Target, a VRR-NUC domain-containing protein from Actinomyces (possibly a single domain of it): MNEAAFQSQVVDLAKWCGWKVFHWPDSRRVTQPGWPDLVFVRAPEFFCAELKTNTGRLSKDQVQVLSELQDSGIEVHVWRPKDLHAITARLRH

Starting binder, an antibody Fv: VH: QVQLQQSGGGSVKPGGSLKLSCSASGFEVSLYRMSWVRQTPEKRLEWVASMLTRGAINYPDTVKGRFTISRDTVKNIVYLQMSSLRSEDTAMYYCVRRFLEEVYWGQGTTVTVSS VL: DVLLTQTPLSLPVSLGEQASISCRSSQSLLRSNGLNDLEWYLQKPGQSPKLLIYKGLYRISGVPDRFSGSGSGTDFTLKISRVEAEDLGIYYCFQNYKLPFTFGGGTKLEIK

This is the structural model for those sequences.
Amino acid sequence: MNEAAFQSQVVDLAKWCGWKVFHWPDSRRVTQPGWPDLVFVRAPEFFCAELKTNTGRLSKDQVQVLSELQDSGIEVHVWRPKDLHAITARLRH
Amino acid sequence: QVQLQQSGGGSVKPGGSLKLSCSASGFEVSLYRMSWVRQTPEKRLEWVASMLTRGAINYPDTVKGRFTISRDTVKNIVYLQMSSLRSEDTAMYYCVRRFLEEVYWGQGTTVTVSS
Amino acid sequence: DVLLTQTPLSLPVSLGEQASISCRSSQSLLRSNGLNDLEWYLQKPGQSPKLLIYKGLYRISGVPDRFSGSGSGTDFTLKISRVEAEDLGIYYCFQNYKLPFTFGGGTKLEIK
């Protein structure tokens, strides 16, 4: 499954589960590279996820941003198609 | 391939010092949370130091002021400088890399503090 | 400091039996997102510890589904539905909720 198809599936599932989903498709409009693809909001919950294919690698900027978000106490994930059961469990929680 | 190769252990008398090394390959140490965890002869696990990706450092009170975590981002090595060593510091010391739920442990380095 | 108390200290079982290990925390590990900052590790003889369960609940990729984590707040359980010989070792719970980070005292799983 390519990343775009995977993203559509995750976004549709999230909306079904009551989340607002924000996507940052153009990194040239951000002040720093490496921000996660998706932000999920369902008050009082908020988290971020980077989406990859099953074999896709994180860039160094992505690793650094995700690590720093985690160090700051923010919930972050790297989600791949193989993680669909865990993704569903998290979104339904 | 991620590898953590540890060195620098040994035996010292109380009050002595040692510097442990953790040489990383397959990743850059500055991009990850790097930690030291020790295992006592009684098999208890104790966290003893962490360095966050931006260089913030945390220690438990049991070692604060005596242990220093540092890194050399050119050589890609994480260090644990231990001073004022006590018999209670006798343990196997592990270097640990964390990224989300990915946790890699080095092979461990033995430190013995005895008279 | 957060104290994690594991019981039992030693757990002898026969192959194929269920094993259950408890971890109790002196303070709640529950975050506002409904997840707990509690992990389970296994250290097999002669090896470094390996993470099995994170957030009290989720298996790490490659961990058999006979392992399950449950509980919330202060009480957590690791279950092994059918113990196999390779499950031998010491099990630890770990909290990364609050500094200083702490481990439970360990539970030695022994095959009798």
């Amino acid at each position: 499954m390519n990343e775009a198809a995977f993203q559509s599936q995750v976004v549709d599932l999230a909306k079904w589960c009551g989340w607002k989903v924000f996507h940052w498709p153009d990194s040239r409009r951000v002040t720093q590279p490496g921000w996660p693809d998706l932000v999920f909001v369902r008050a009082p919950e908020f988290f971020c996820a980077e989406l990859k294919t099953n074999t896709g690698r994180l860039s160094k900027d992505q690793v650094q941003v995700l690590s720093e978000l985690q160090d700051s106490g923010i919930e972050v994930h790297v989600w791949r198609p193989k993680d669909l059961h865990a993704i569903t469990a998290r979104l339904r929680h | 391939q991620v590898q953590l190769q540890q060195s620098g252990g040994g035996s010292v008398k109380p009050g002595g010092s040692l510097k442990l090394s953790c040489s990383a390959s397959g990743f850059e140490v500055s991009l990850y949370r790097m930690s030291w965890v020790r295992q006592t002869p009684e098999k208890r696990l104790e966290w003893v130091a962490s360095m966050l990706t931006r260089g913030a450092i945390n220690y438990p009170d049991t070692v604060k002021g005596r242990f220093t975590i540092s890194r050399d981002t050119v050589k890609n090595i994480v260090y644990l400088q231990m001073s004022s060593l006590r018999s209670e510091d006798t343990a196997m010391y592990y270097c640990v890399r964390r990224f989300l739920e990915e946790v890699y442990w080095g092979q461990g380095t033995t430190v013995t503090v005895s008279s | 400091d957060v104290l994690l108390t594991q019981t039992p200290l030693s757990l002898p079982v026969s192959l194929g039996e269920q094993a259950s290990i408890s971890c109790r925390s002196s303070q709640s590990l529950l975050r506002s997102n409904g997840l707990n900052d509690l992990e389970w590790y296994l250290q097999k003889p002669g090896q470094s510890p390996k993470l099995l369960i994170y957030k009290g609940l989720y298996r790490i990729s490659g961990v058999p589904d006979r392992f399950s984590g449950s509980g919330s707040g202060t009480d957590f359980t690791l279950k092994i539905s059918r113990v196999e010989a390779e499950d031998l070792g010491i099990y630890y719970c770990f909290q990364n909720y609050k500094l200083p980070f702490t481990f439970g005292g360990g539970t030695k799983l022994e095959i009798k």

Binder residues carry the prefix H: or L: for the heavy or light chain, and target residues have no prefix. Numbering runs sequentially along each chain and does not follow an antibody scheme. Every structure and binding outcome here comes from computation, and none has been measured.

The site centres on a target helix running through K60 to D71, together with a neighbouring strand that carries V76, H77 and V78. The heavy chain lies along the helix, forming salt bridges from H:E28 to K60, H:R54 to E68 and H:R33 to D71. From CDR-H3, H:F99 rests against L58, V63, L66 and S67, while H:L100 reaches Q70 and the strand. The light chain adds hydrogen bonds from H:N33 to E75 and from the backbone of H:G34 to H93.

Each round makes one swap in the working design, the best design so far, and is judged against it.

## Round 1: H:L31A

H:L31A, in CDR-H1, is predicted to be neutral, so the working design keeps its leucine. That leucine lies against K60 and Q64 on the helix, and its backbone forms a hydrogen bond with S67. Alanine preserves the bond but is too short for the packing, and the backbone bond from H:L100 to Q70 also drops out. Since trimming the side chain costs so little, its packing probably contributes little on balance.

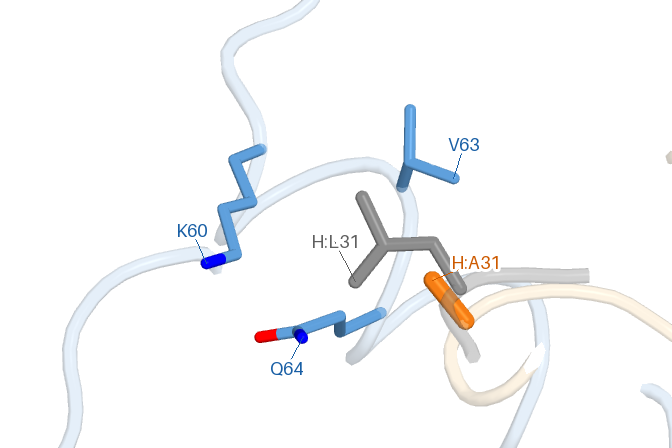
H:L31A beside target K60, V63 and Q64, with the old side chain in gray, the new one in orange and the target residues in blue. Throughout, dashed lines are the polar contacts of just the one model drawn; only those that persist from model to model count as bonds in the text.

## Round 2: H:L31F

With H:L31F, the modelled interaction stays about the same, and the swap is not carried forward. Phenylalanine reproduces the leucine's contacts, leaning on K60 and Q64 while the backbone holds S67. The carbon stretches of lysine and glutamine can support a nonpolar neighbour, and there is evidently room for a ring, but the extra bulk brings no predicted benefit.

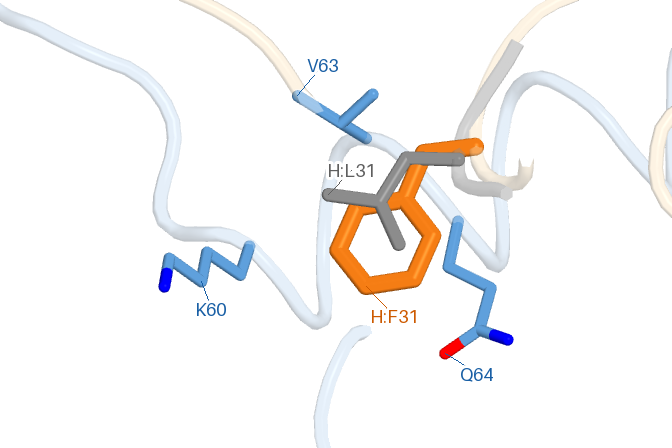
H:L31F with target K60, V63 and Q64.

## Round 3: H:T53V

H:T53V, in CDR-H2, is expected to enhance affinity and becomes part of the working design. Threonine sits against S67. Valine keeps that contact and gains a backbone hydrogen bond to D71, and elsewhere H:F99 now reaches V78.

The two side chains have nearly the same shape, with a methyl in place of a hydroxyl. Because the new bond comes from the backbone, any part valine plays in it must be indirect, perhaps through a small change in how the loop sits on the helix.

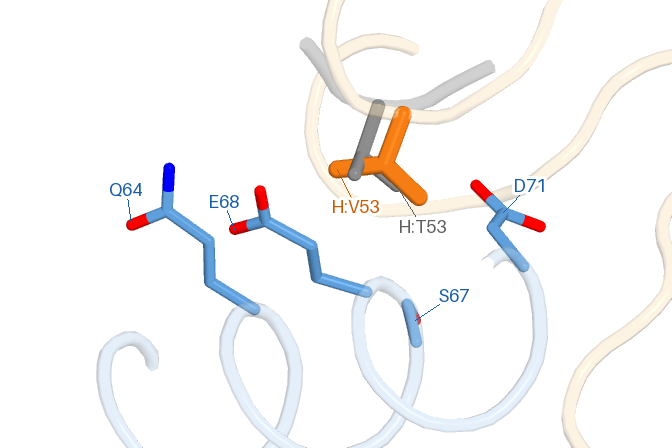
H:T53V with target Q64, S67, E68 and D71.

## Round 4: H:L100E

H:L100E, in CDR-H3, brings a large predicted loss and is discarded. In the working design, leucine covers V76, H77 and V78 and makes a backbone hydrogen bond to Q70. Glutamate retains the bond and lies against Q70 and V76, but it gives up H77 and V78. Next door, H:F99 loses V63, while L:L57 picks up a contact with H93.

The likely problem is a carboxylate placed on a largely nonpolar patch, where it must shed water without finding a positive partner.

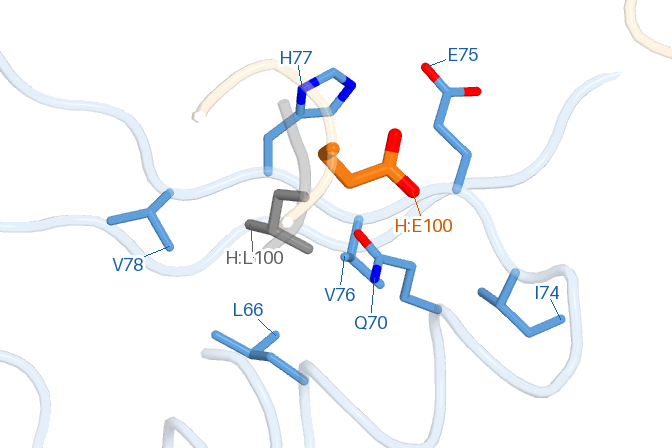
H:L100E with target L66, Q70, I74, E75, V76, H77 and V78.

## Round 5: H:L100D

The modelled interaction gets weaker with H:L100D, and leucine stays. Aspartate keeps only the backbone bond to Q70, leaving V76, H77 and V78 without their packing partner. Both acids preserve that bond and both fare worse, which points to the leucine side chain as the valuable feature. The contacts do not explain why aspartate, which loses more packing, is penalised less than glutamate.

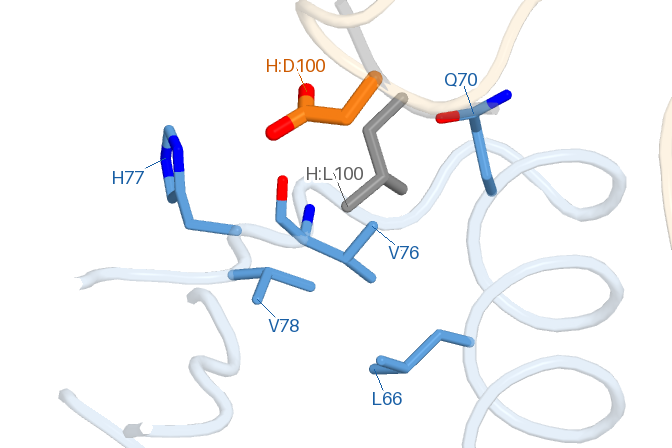
H:L100D with target L66, Q70, V76, H77 and V78.

## Round 6: H:L31H

H:L31H is predicted to be strongly deleterious and is not adopted. Leucine now touches V63 as well as K60 and Q64. Histidine loses V63, keeps the other contacts and the backbone bond to S67, and adds a hydrogen bond to Q64.

An extra hydrogen bond is therefore no guarantee of a predicted gain. Lost packing is an unlikely cause, since alanine is tolerated, and so is ring size, since phenylalanine is too. The polar ring may be costly to remove from water or uncomfortable beside K60, though the contacts alone do not account for so large a drop.

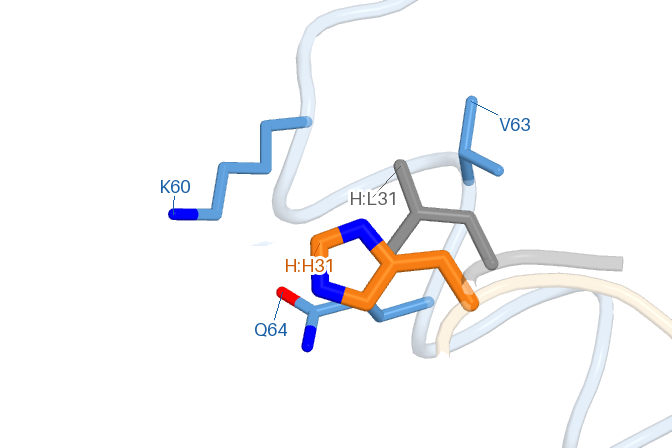
H:L31H with target K60, V63 and Q64.

## Round 7: H-to-L view, L:N33H

L:N33H, in CDR-L1, is expected to reduce affinity, so asparagine remains. The asparagine forms a hydrogen bond with E75, in the loop just before the target strand. Histidine makes only glancing contact with E45, E75 and R90, and the adjacent backbone bond from L:G34 to H93 disappears. Although histidine can donate a hydrogen bond, its ring apparently cannot do so from the spot where the compact amide does.

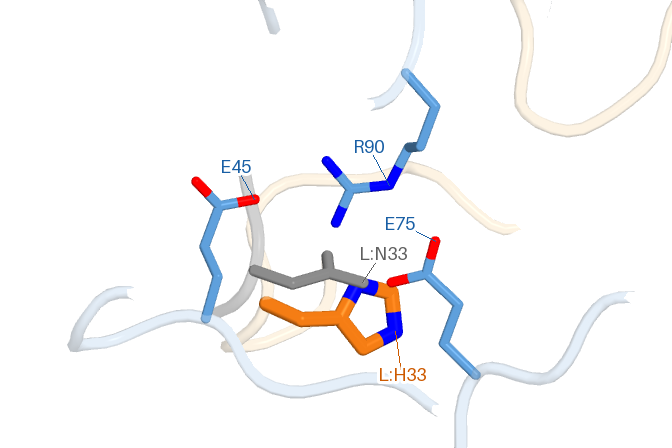
L:N33H with target E45, E75 and R90.

## Round 8: L:S32Q

L:S32Q leaves the predicted affinity essentially unchanged, and the working design stays as it is. This CDR-L1 serine only grazes P44, in a target loop, and glutamine does the same. A proline ring offers a carbon surface and no side-chain hydrogen-bonding group, so a longer polar residue plausibly has little to gain here.

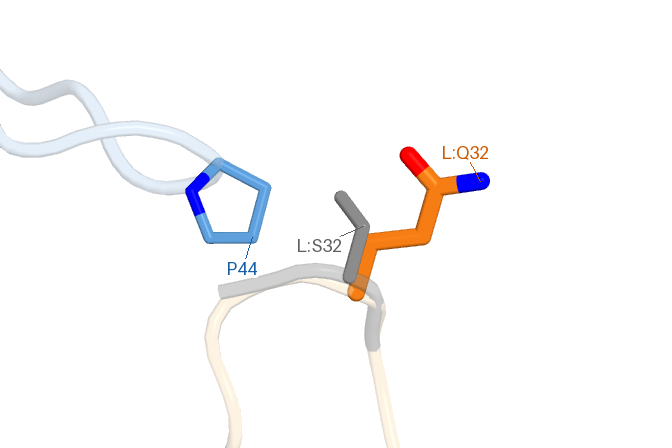
L:S32Q with target P44.

## Round 9: L:N33W

A predicted loss follows from L:N33W, which is set aside. Tryptophan rests against E75 but does not replace the hydrogen bond that asparagine makes to it. Other packing goes as well: H:F99 leaves V78, L:L35 leaves H93 and L:Y58 leaves A89.

Both rings tried at this position give up the bond to E75 and disturb other contacts. Together they suggest that this spot suits a small, well-aimed hydrogen-bond donor.

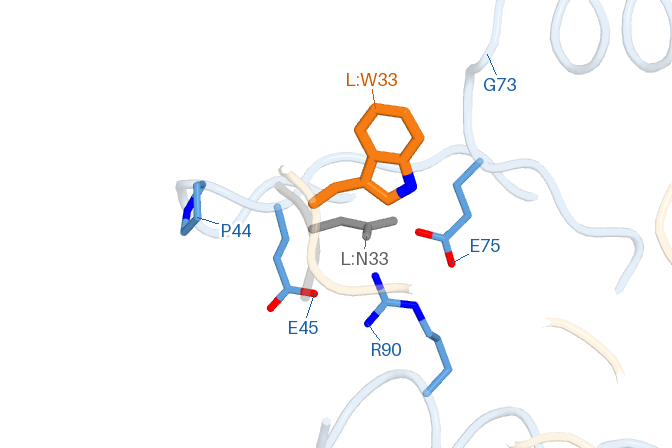
L:N33W with target P44, E45, G73, E75 and R90.

## Round 10: L:S32I

With L:S32I the modelled interaction gets stronger, and the swap joins H:T53V in the working design. Where serine hardly reaches P44, isoleucine settles against it. The predicted gain comes even though L:Y58 loses its packing with A89 and R90.

Glutamine adds length at this position to no effect, so the useful property is probably a branched, nonpolar surface that matches the proline ring.

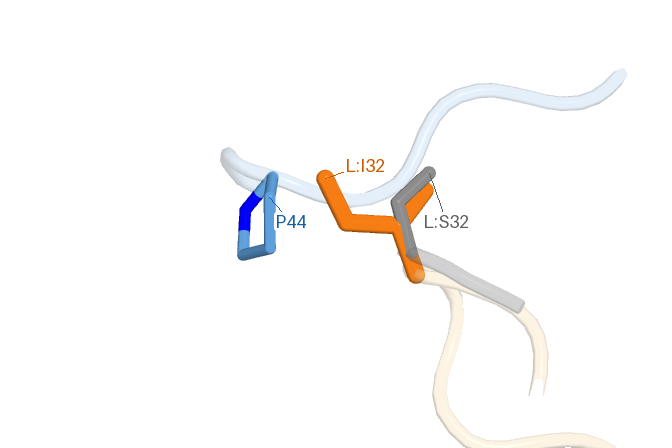
L:S32I with target P44.

## Round 11: H:L52N

H:L52N, in CDR-H2, is expected to reduce affinity sharply and is rejected. Leucine lies against D71, and asparagine does too, without gaining a hydrogen bond to it. Elsewhere H:F99 loses V78, while H:L100 gains packing with Q70 and L:Y58 regains A89.

These modest shifts do not explain the size of the predicted loss. One possibility is that leucine supports the CDR-H2 loop or shelters the salt bridge between H:R33 and D71. A residue that faces an acid need not be polar itself.

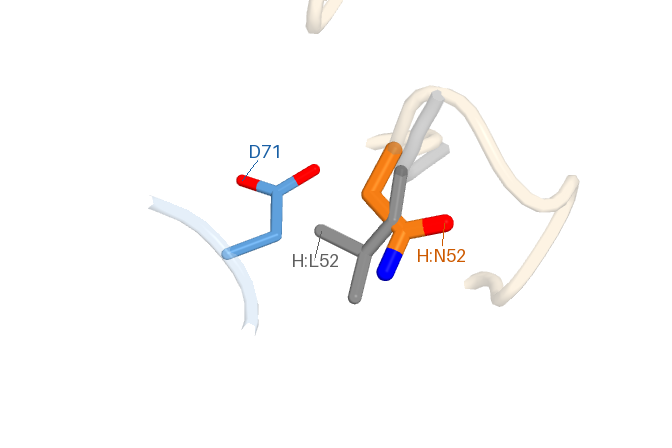
H:L52N with target D71.

## Round 12: H:V53S

The prediction for H:V53S is neutral, and valine is retained. Serine gives up the packing with S67 and the backbone bond to D71, only brushing S67, E68 and D71. H:L31 also loses Q64 and H:F99 loses V78, whereas L:Y58 recovers A89 and R90.

This tempers the lesson of round 3. Valine outperforms threonine, yet serine, which also has a hydroxyl, roughly matches valine in this later design. The light-chain contacts may compensate, but neither a nonpolar side chain nor the bond to D71 appears essential.

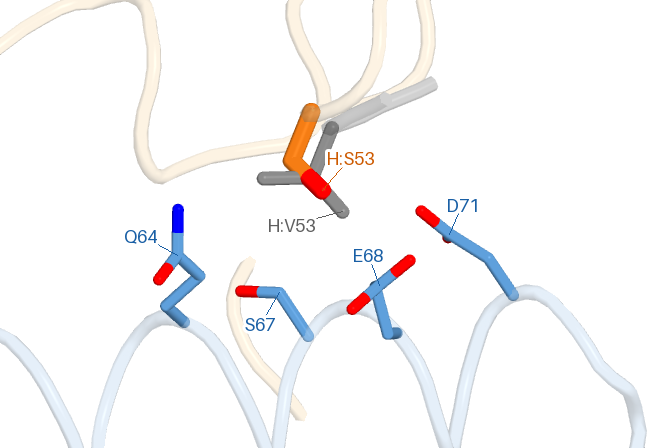
H:V53S with target Q64, S67, E68 and D71.

## Round 13: H:L31I

H:L31I is predicted to be deleterious, so leucine stays once more. Isoleucine keeps the packing with K60 and Q64 and the backbone bond to S67. It even adds V63, and H:L100 gains packing with Q70, so the contacts give no reason for the decline.

Isoleucine branches right next to the backbone, unlike leucine, alanine or phenylalanine, and this might strain the loop. Nonpolar character alone is evidently not enough at this position.

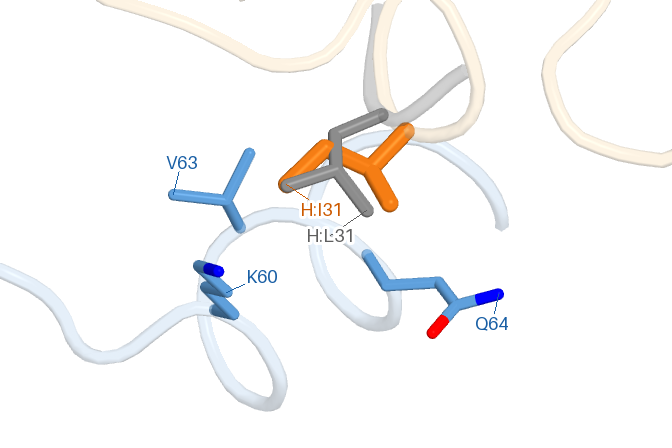
H:L31I with target K60, V63 and Q64.

## Round 14: L:L57I

L:L57I, in CDR-L2, makes no appreciable difference to the modelled interaction and is not kept. Leucine has only a faint contact with H93, at the target's C-terminal end, and isoleucine has no consistent contact with the target. Exchanging one large nonpolar side chain for another seems to matter little at this edge of the interface.

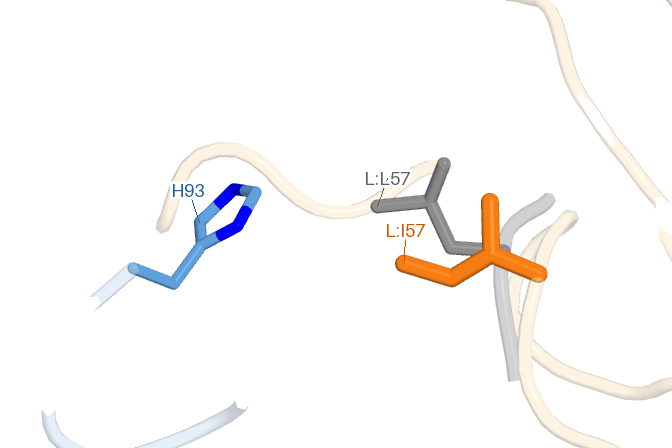
L:L57I with target H93.

## Round 15: L:L57S

L:L57S gives a predicted gain and enters the working design. Like isoleucine, serine loses the faint contact with H93 and makes no lasting one of its own. The changes lie elsewhere: the neighbouring L:Y58 returns to A89 and R90, and H:L100 adds packing with Q70.

The benefit is presumably indirect. A small polar residue may suit this position better than either bulky one and leave the tyrosine room to settle. Tyrosine packing cannot be the whole explanation, since it also returns in round 12 without a net predicted gain.

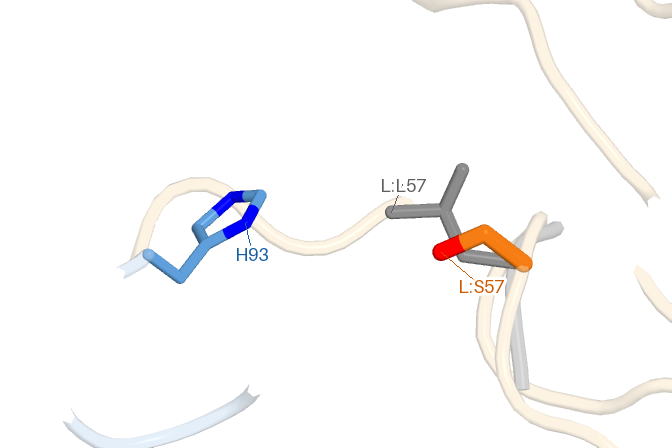
L:L57S with target H93.

## The resulting design

The best design overall carries H:T53V + L:S32I + L:L57S. Its predicted interaction is much stronger than that of the starting binder, and its interface is modelled with confidence.

Final sequence: VH: QVQLQQSGGGSVKPGGSLKLSCSASGFEVSLYRMSWVRQTPEKRLEWVASMLVRGAINYPDTVKGRFTISRDTVKNIVYLQMSSLRSEDTAMYYCVRRFLEEVYWGQGTTVTVSS VL: DVLLTQTPLSLPVSLGEQASISCRSSQSLLRINGLNDLEWYLQKPGQSPKLLIYKGSYRISGVPDRFSGSGSGTDFTLKISRVEAEDLGIYYCFQNYKLPFTFGGGTKLEIK

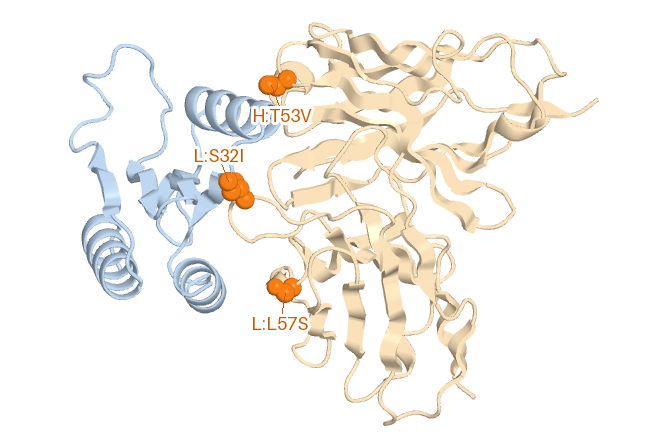
The whole final complex, with the target in pale blue, the binder in pale orange and the side chains that differ from the start as orange spheres.

## What this target wants

The predictions favor a nonpolar core in CDR-H3, with H:F99 against L58, V63, L66 and V78, and H:L100 across Q70 and the V76 to V78 strand. Around it, H:E28, H:R33 and H:R54 pair with K60, D71 and E68. These salt bridges and H:F99 are present from start to finish, but no swap tests them.

Along the helix, the predictions favor leucine at H:52, valine or serine at H:53, and leucine, alanine or phenylalanine at H:31. On the light chain, they favor a branched nonpolar residue at L:32 for P44, asparagine at L:33 for E75, and a small polar residue at L:57, beside the tyrosine that meets A89 and R90.

They argue against acids at H:100, asparagine at H:52, histidine or isoleucine at H:31, and bulky rings at L:33. Added contacts alone are a poor guide on this surface, where the predictions depend on whether a side chain's shape and polarity suit its position.